Student: The target is a DUF768 domain-containing protein from the Rhizobium/Agrobacterium group, and its site is a mix of loops and helices.

Target sequence: MSTDLTRIRNAGWTLWDPIGLKDGAQPPEEAVDEYDSYLLQVIDMLRHGEPVEMAIDFLMEIESEHMALGPQPDARDRATETVEALQELA

Starting minibinder, 84 residues: MSKRLRRLRRRFALIYRFKVVRAAGDPEIQARLEELLRELEEAEDRESMIRVMSEMLEIMKSIPEISERDKNILKHIFENVLSQ

Modelled complex:
């Protein structure tokens, strides 16, 4: 489980990172778990057979509405890459 | 205070610390930003959050090192606090 969480967490920071805290290196220690719950929800959706497009839309809605970051031009591309990586871990 | 407001406060504070405070070049400005950040982290109601966030956003306008993207994200979070 902790190895799976590590891989899931790393996918989020390397591919998704909607608030941009990584700054090309490592996330700040205070924020390492910032995305965990959303990424685990994607894993759960994929394990239950939800379409990939639904998981992508979920991450886009989390970024723009739940996290209150608003729409970003690259949001769909980042969400797509993230979901595709998470499929390998689901 | 609601769970949503606590999350918005935490997210605003996190971004401000690493994208605004760390980017400011002037130590006197950094000290003021740290003071505002502490006031935000201690805020326990919506009205206090709005007051402190407003001041944090206003002083941020005068800091040229801050990217337009980061300013816009922080403004969007503030607008969400206003609508709560």
């Amino acid at each position: 489980m902790s190895t799976d969480l590590t891989r899931i967490r790393n996918a989020g920071w390397t591919l998704w990172d909607p608030i941009g805290l990584k700054d090309g290196a490592q996330p700040p220690e205070e924020a390492v778990d910032e995305y965990d719950s959303y990424l685990l929800q994607v894993i759960d959706m994929l394990r239950h057979g939800e379409p990939v497009e639904m998981a992508i839309d979920f991450l886009m809605e989390i970024e723009s509405e739940h996290m209150a970051l608003g729409p970003q031009p690259d949001a769909r591309d980042r969400a797509t890459e993230t979901v595709e990586a998470l499929q390998e871990l689901a | 205070m609601s769970k949503r407001l606590r999350r918005l406060r935490r997210r605003f504070a996190l971004i401000y610390r690493f994208k605004v405070v760390r980017a400011a070049g002037d130590p006197e400005i950094q000290a003021r930003l740290e003071e505002l950040l502490r006031e935000l982290e201690e805020a326990e109601d919506r009205e206090s959050m709005i007051r402190v966030m407003s001041e944090m956003l206003e002083i941020m306008k005068s800091i040229p090192e801050i990217s337009e993207r980061d300013k816009n994200i922080l403004k969007h979070i503030f607008e969400n606090v206003l609508s709560q």

How do they meet?

Tutor: The binder's first helix lies along the target's I19, L21 and P28 and the acidic D23, E30 and E34. Its fourth helix rests against the target loop from A68 to G70. All the structures and effects on binding here come from computation, not experiment.

Student: The first trial is L14F+F18I. The binder's L14 touches the target's L21, A31 and E34, while F18 covers L21, P28 and E30. What happens to predicted binding?

Tutor: It gets much weaker, so the starting design remains our reference, the best so far. F14 reaches the target's W13, I19, P28 and A31, while I18 keeps only L21. Isoleucine probably covers this loop less well than a ring, but either swap could be responsible.

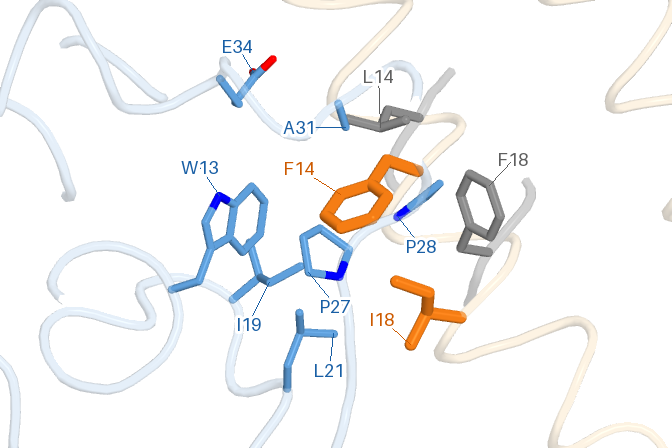
L14F+F18I near the target's L21, P28 and A31, with old side chains gray, new ones orange and target residues blue. These views use one predicted model apiece and draw its polar contacts as dashes; only those that persist from model to model count as bonds in the text.

Student: The binder's R4 hydrogen-bonds to the target backbone at E65 and H66, and N80 rests on A68. Would R4P+N80F likely compromise the hold?

Tutor: Yes, the predicted hold loosens. F80 still meets A68, but P4 has no lasting contact. Proline cannot donate arginine's hydrogen bonds, a plausible cost, though the swaps aren't separated.

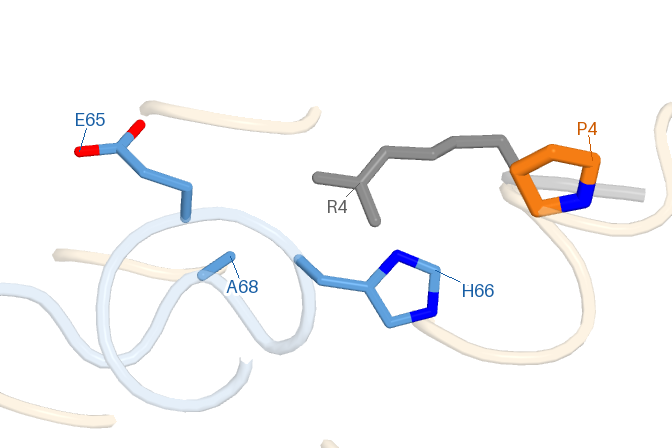
R4P beside the target's E65, H66 and A68.

Student: E42, on the binder's second helix, has no stable target contact. Is E42N deleterious?

Tutor: No, it is predicted to be neutral, and the reference stays. N42 is also off the interface. The bond from the binder's H76 to the target's G70 backbone disappears without evident cost.

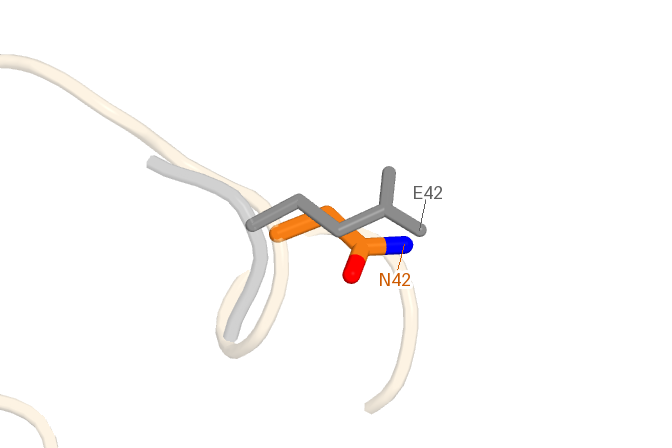
E42N, with no target residue near enough to draw.

Student: The binder's K19 bonds to the target's G20 backbone and forms a salt bridge with D23. What happens if we go with K19R?

Tutor: Predicted binding gets weaker, so lysine stays. Arginine makes both of the same interactions, so the contacts don't explain the loss.

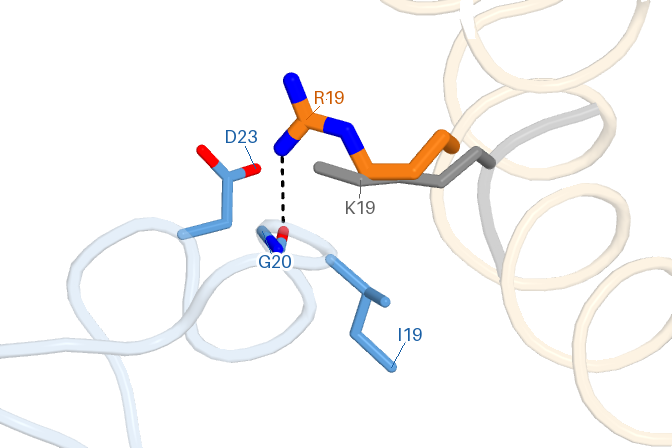
K19R with the target's I19, G20 and D23.

Student: L8, in the binder's first helix, only grazes the target's A68. Would L8P compromise the hold?

Tutor: Yes, it is expected to. P8 has no stable contact and the binder shifts. Its R7 gains a bond to the target's E34 backbone, but R4 lets go of E65 and H66, and R11 leaves M67. Proline probably distorts the helix that positions them.

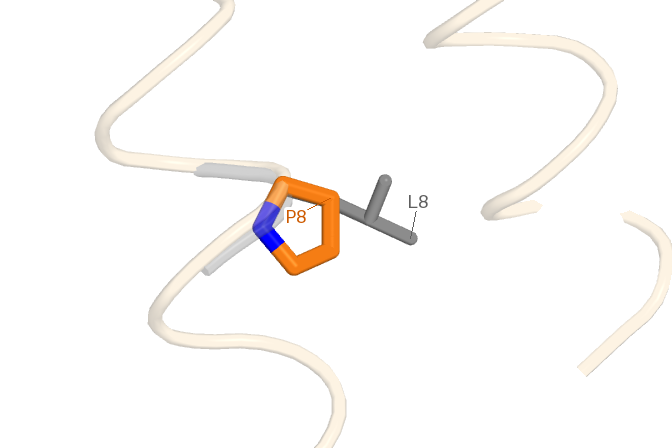
L8P, with the old binder laid onto the new pose.

Student: On the fourth helix, H76 lies against the target's A68, L69 and G70, bonding to the backbone of A68 and G70. Is H76N deleterious?

Tutor: No, it is predicted to be advantageous and becomes the reference. N76 sits against L69 and hydrogen-bonds to its backbone. A short amide may fit this loop's exposed backbone better than a ring does.

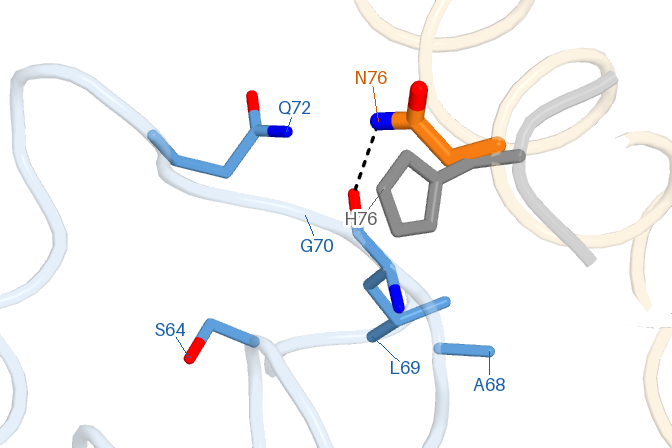
H76N beside the target's A68, L69 and G70.

Student: What happens with F18Y, where the binder's ring covers the target's L21, P28 and E30?

Tutor: Computed binding improves, and the swap is carried forward. Y18 no longer meets L21, but stays against P28 and E30 and adds a hydrogen bond to E30. The hydroxyl likely gives that acidic residue a partner while the ring still covers the proline.

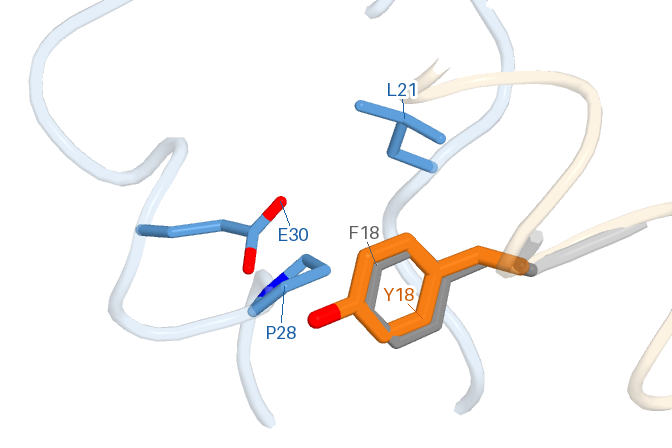
F18Y with the target's L21, P28 and E30.

Student: Y18R+I73M replaces that tyrosine and the binder's I73, which touches the target's L69. Would it compromise the hold?

Tutor: Yes, severely, in the prediction. R18 touches L21 and P28 and bonds to the L21 backbone, but leaves E30. M73 reaches I19 as well as L69. Losing the ring and its bond may be the cost, although the methionine could contribute.

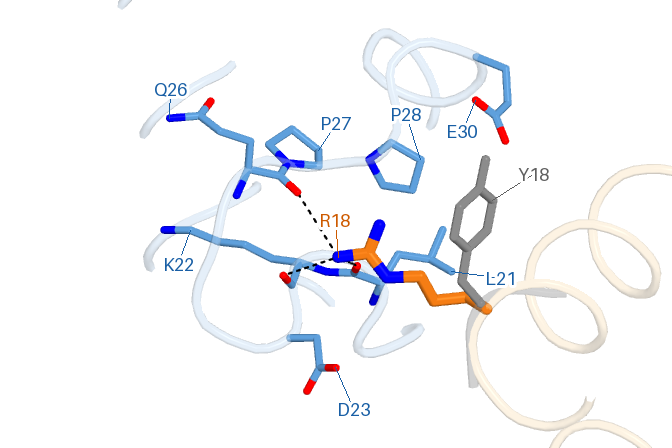
Y18R near the target's L21, P28 and E30.

Student: Is N80M deleterious, given that the binder's N80 rests on the target's A68?

Tutor: Yes, predicted binding falls sharply. M80 only brushes H66 and A68, and the binder's R4 loses its bonds to the target backbone. New polar contacts elsewhere don't compensate. A longer, nonpolar side chain may seat this end of the interface poorly.

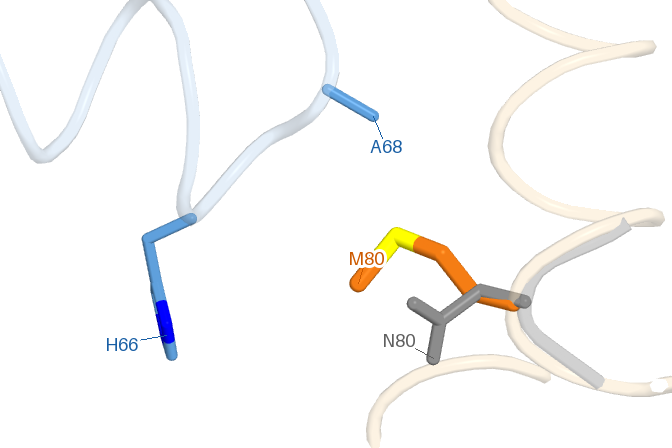
N80M near the target's H66 and A68, with the old binder laid onto the new pose.

Student: The binder's I63 is a loop residue without lasting target contact, and N76 bonds to the target's L69 backbone. What happens with I63V+N76R?

Tutor: Modelled binding gets much weaker. V63 stays off the interface, while R76 lies along A68, L69 and G70 without the backbone bond. That makes position 76 the suspect, though this pair alone can't establish it.

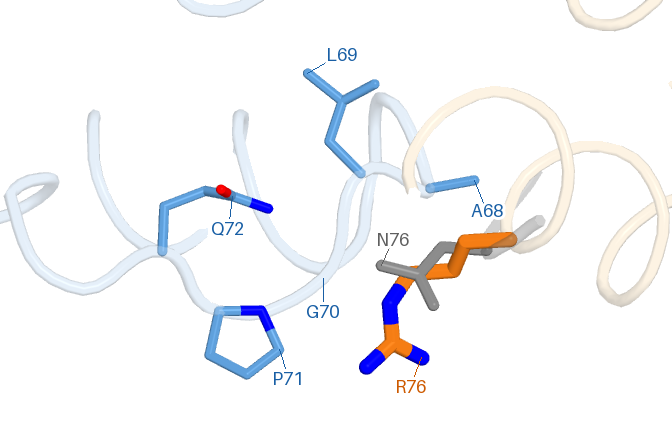
N76R along the target loop from A68 to Q72.

Student: Would N76R alone, replacing the same partner of L69, compromise the hold?

Tutor: Yes, the predicted loss is again large, so it doesn't require I63V. Arginine again touches more of the loop but makes no bond to its backbone. A well-placed hydrogen bond seems to matter more here than coverage.

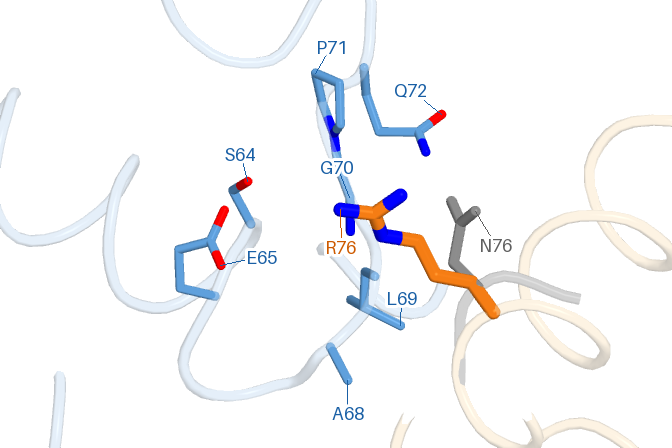
N76R with the target's S64, E65 and A68 through Q72.

Student: N76K+I77F changes that asparagine and the binder's I77, which touches the target's A68 and L69 and shares a backbone-to-backbone bond with A68. Is it deleterious?

Tutor: Yes, strongly so in the model. K76 still touches L69, and F77 meets A68 and L69, but both hydrogen bonds are gone. Lysine may share arginine's problem, and the bulky ring may add to it.

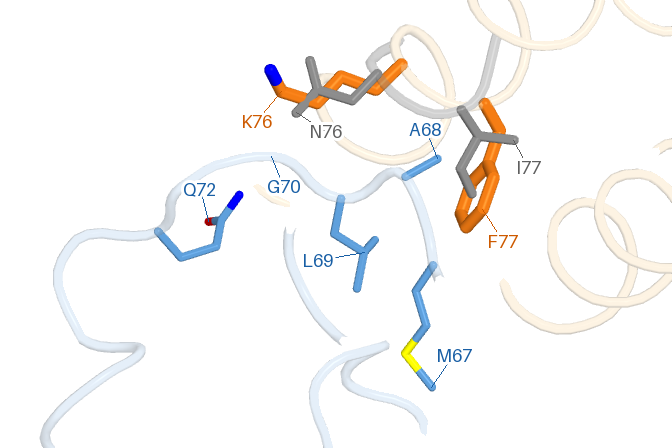
N76K+I77F beside the target's M67, A68, L69 and G70.

Student: In the reference, L14 touches the target's E30 and A31, and N80 touches A68. What happens with L14R+N80L?

Tutor: Predicted binding gets far weaker. The model finds no reliable placement for the binder, so there are no contacts to interpret. Putting a charge where leucine sits could be disruptive, as could losing the amide at 80.

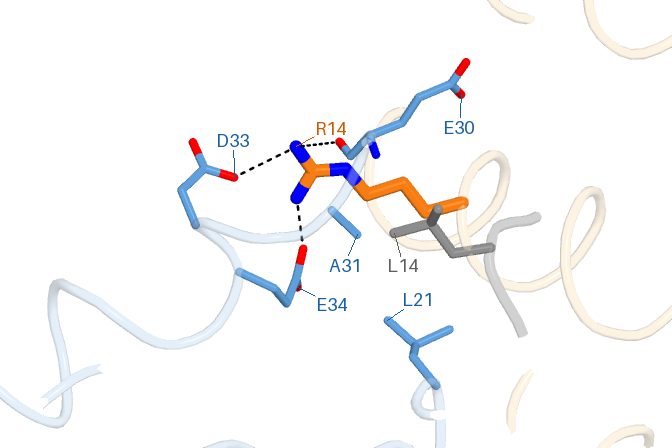
L14R with the target's L21, E30, A31 and E34.

Student: D45 sits in a binder loop with no persistent target contact. Would D45S compromise the hold?

Tutor: Unlikely; the predicted hold stays about the same, and the swap isn't kept. S45 doesn't engage the target either, which is probably why.

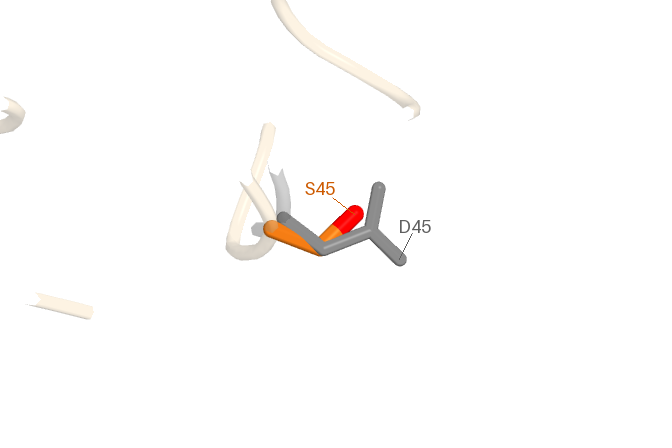
D45S, with no target residue within drawing range.

Student: R17, on the first helix, just brushes the target's E30. Is R17K deleterious?

Tutor: No, it is computed to be neutral, so R17 stays. K17 forms a salt bridge with E30, but either positive side chain can probably serve at this edge.

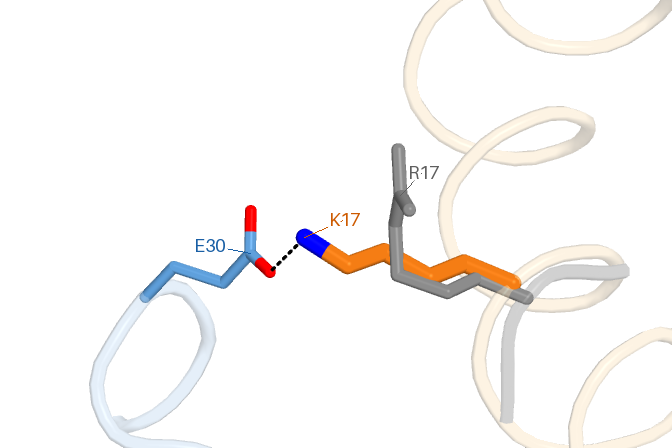
R17K beside the target's E30.

Student: What happens with I77V, trimming the binder residue that meets the target's A68 and L69?

Tutor: Nothing really; predicted binding is roughly unchanged, and I77 stays. V77 keeps the contact and backbone bond with A68 but no longer reaches L69, suggesting that the extra methyl group adds little.

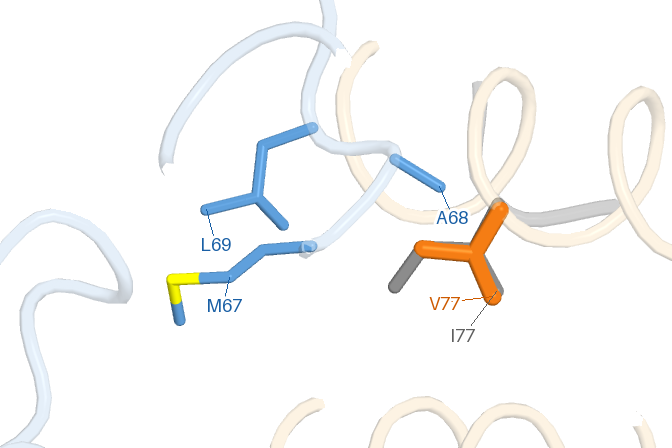
I77V with the target's M67, A68 and L69.

Student: The binder's R11 lies against the target's I19 and M67 and forms a salt bridge with E34, while I73 touches L69. Would R11L+I73N compromise the hold?

Tutor: Unlikely; the predicted hold tightens, and this becomes the reference. L11 keeps I19 and M67 without the salt bridge, and N73 still touches L69. The binder's R7 now settles against the target's H66, bonding to its side chain and backbone, although I77 loses its bond to A68. Leucine may suit the nonpolar patch and leave R7 room to engage, but neither swap can take the credit alone.

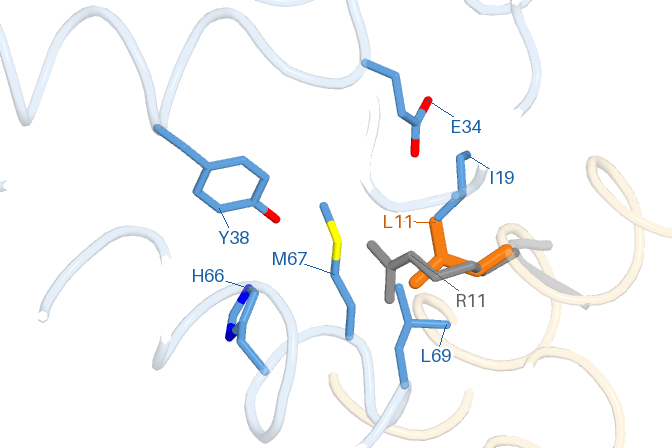
R11L among the target's I19, E34, Y38, H66 and M67.

Student: R7S+N76V replaces the binder's partners for H66 and the L69 backbone. Is it deleterious?

Tutor: Yes, the computed loss is large. S7 has no lasting contact, and V76 touches L69 without bonding to it. The binder's R69 also loses its bonds to the target backbone at D17 and P18. Serine is probably too short, and valine's side chain cannot hydrogen-bond, but their shares of the loss are unknown.

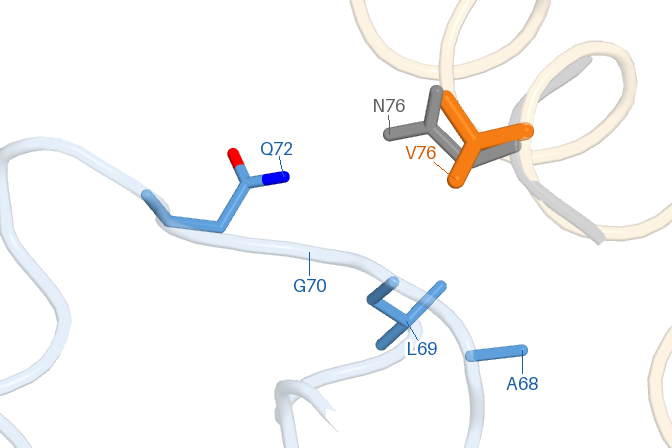
N76V beside the target's A68, L69, G70 and Q72.

Student: The binder's L8 now skims the target's H66, M67 and A68. What happens with L8Y?

Tutor: Predicted binding hardly changes, so L8 stays. Y8 rests on A68, while the binder's R4 loses its bond to E65, and the two effects may cancel. Tolerance of a large ring supports the idea that proline's trouble here lies in the helix backbone.

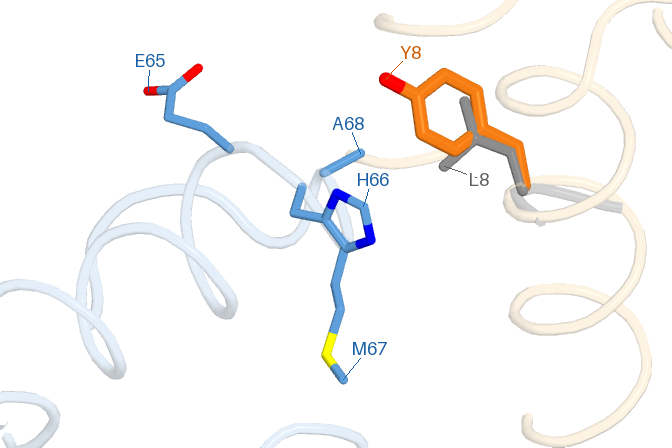
L8Y near the target's E65, H66, M67 and A68.

Student: Which design comes out best overall?

Tutor: The one carrying R11L+F18Y+I73N+H76N. It is predicted to bind far better than the start, with a confidently modelled interface.

Final sequence: MSKRLRRLRRLFALIYRYKVVRAAGDPEIQARLEELLRELEEAEDRESMIRVMSEMLEIMKSIPEISERDKNNLKNIFENVLSQ

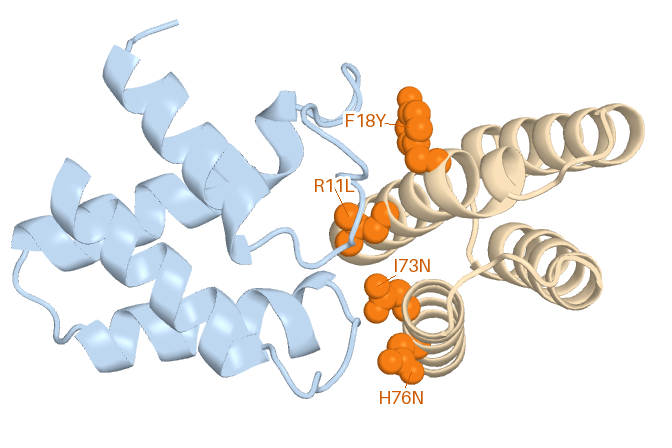
The final complex, with the target pale blue, the binder pale orange and side chains that differ from the start as orange spheres.

Student: So what does this target want from a binder?

Tutor: On the first helix, the predictions favor a nonpolar strip, L11, L14 and I15, over the target's I19, L21, A31 and M67, with tyrosine at 18 to cover P28 and bond to E30. Positive side chains surround that strip. R4 and R7 bond to the target around E65 and H66, while R10, R17 and K19 pair with E34, E30 and D23. Lysine is preferred to arginine at 19.

On the fourth helix, they favor compact side chains against the target's A68 and L69: asparagine at 76 for the backbone bond, isoleucine or valine at 77, and asparagine at 80. Asparagine at 73 is supported only together with L11. The binder's R69 adds bonds to the target backbone at D17 and P18.

They argue against proline in the first helix, long positive side chains at 76 and large nonpolar ones at 80. Giving up the ring at 18, the leucine at 14 or the arginine at 7 also looks risky, though that evidence comes only from paired swaps.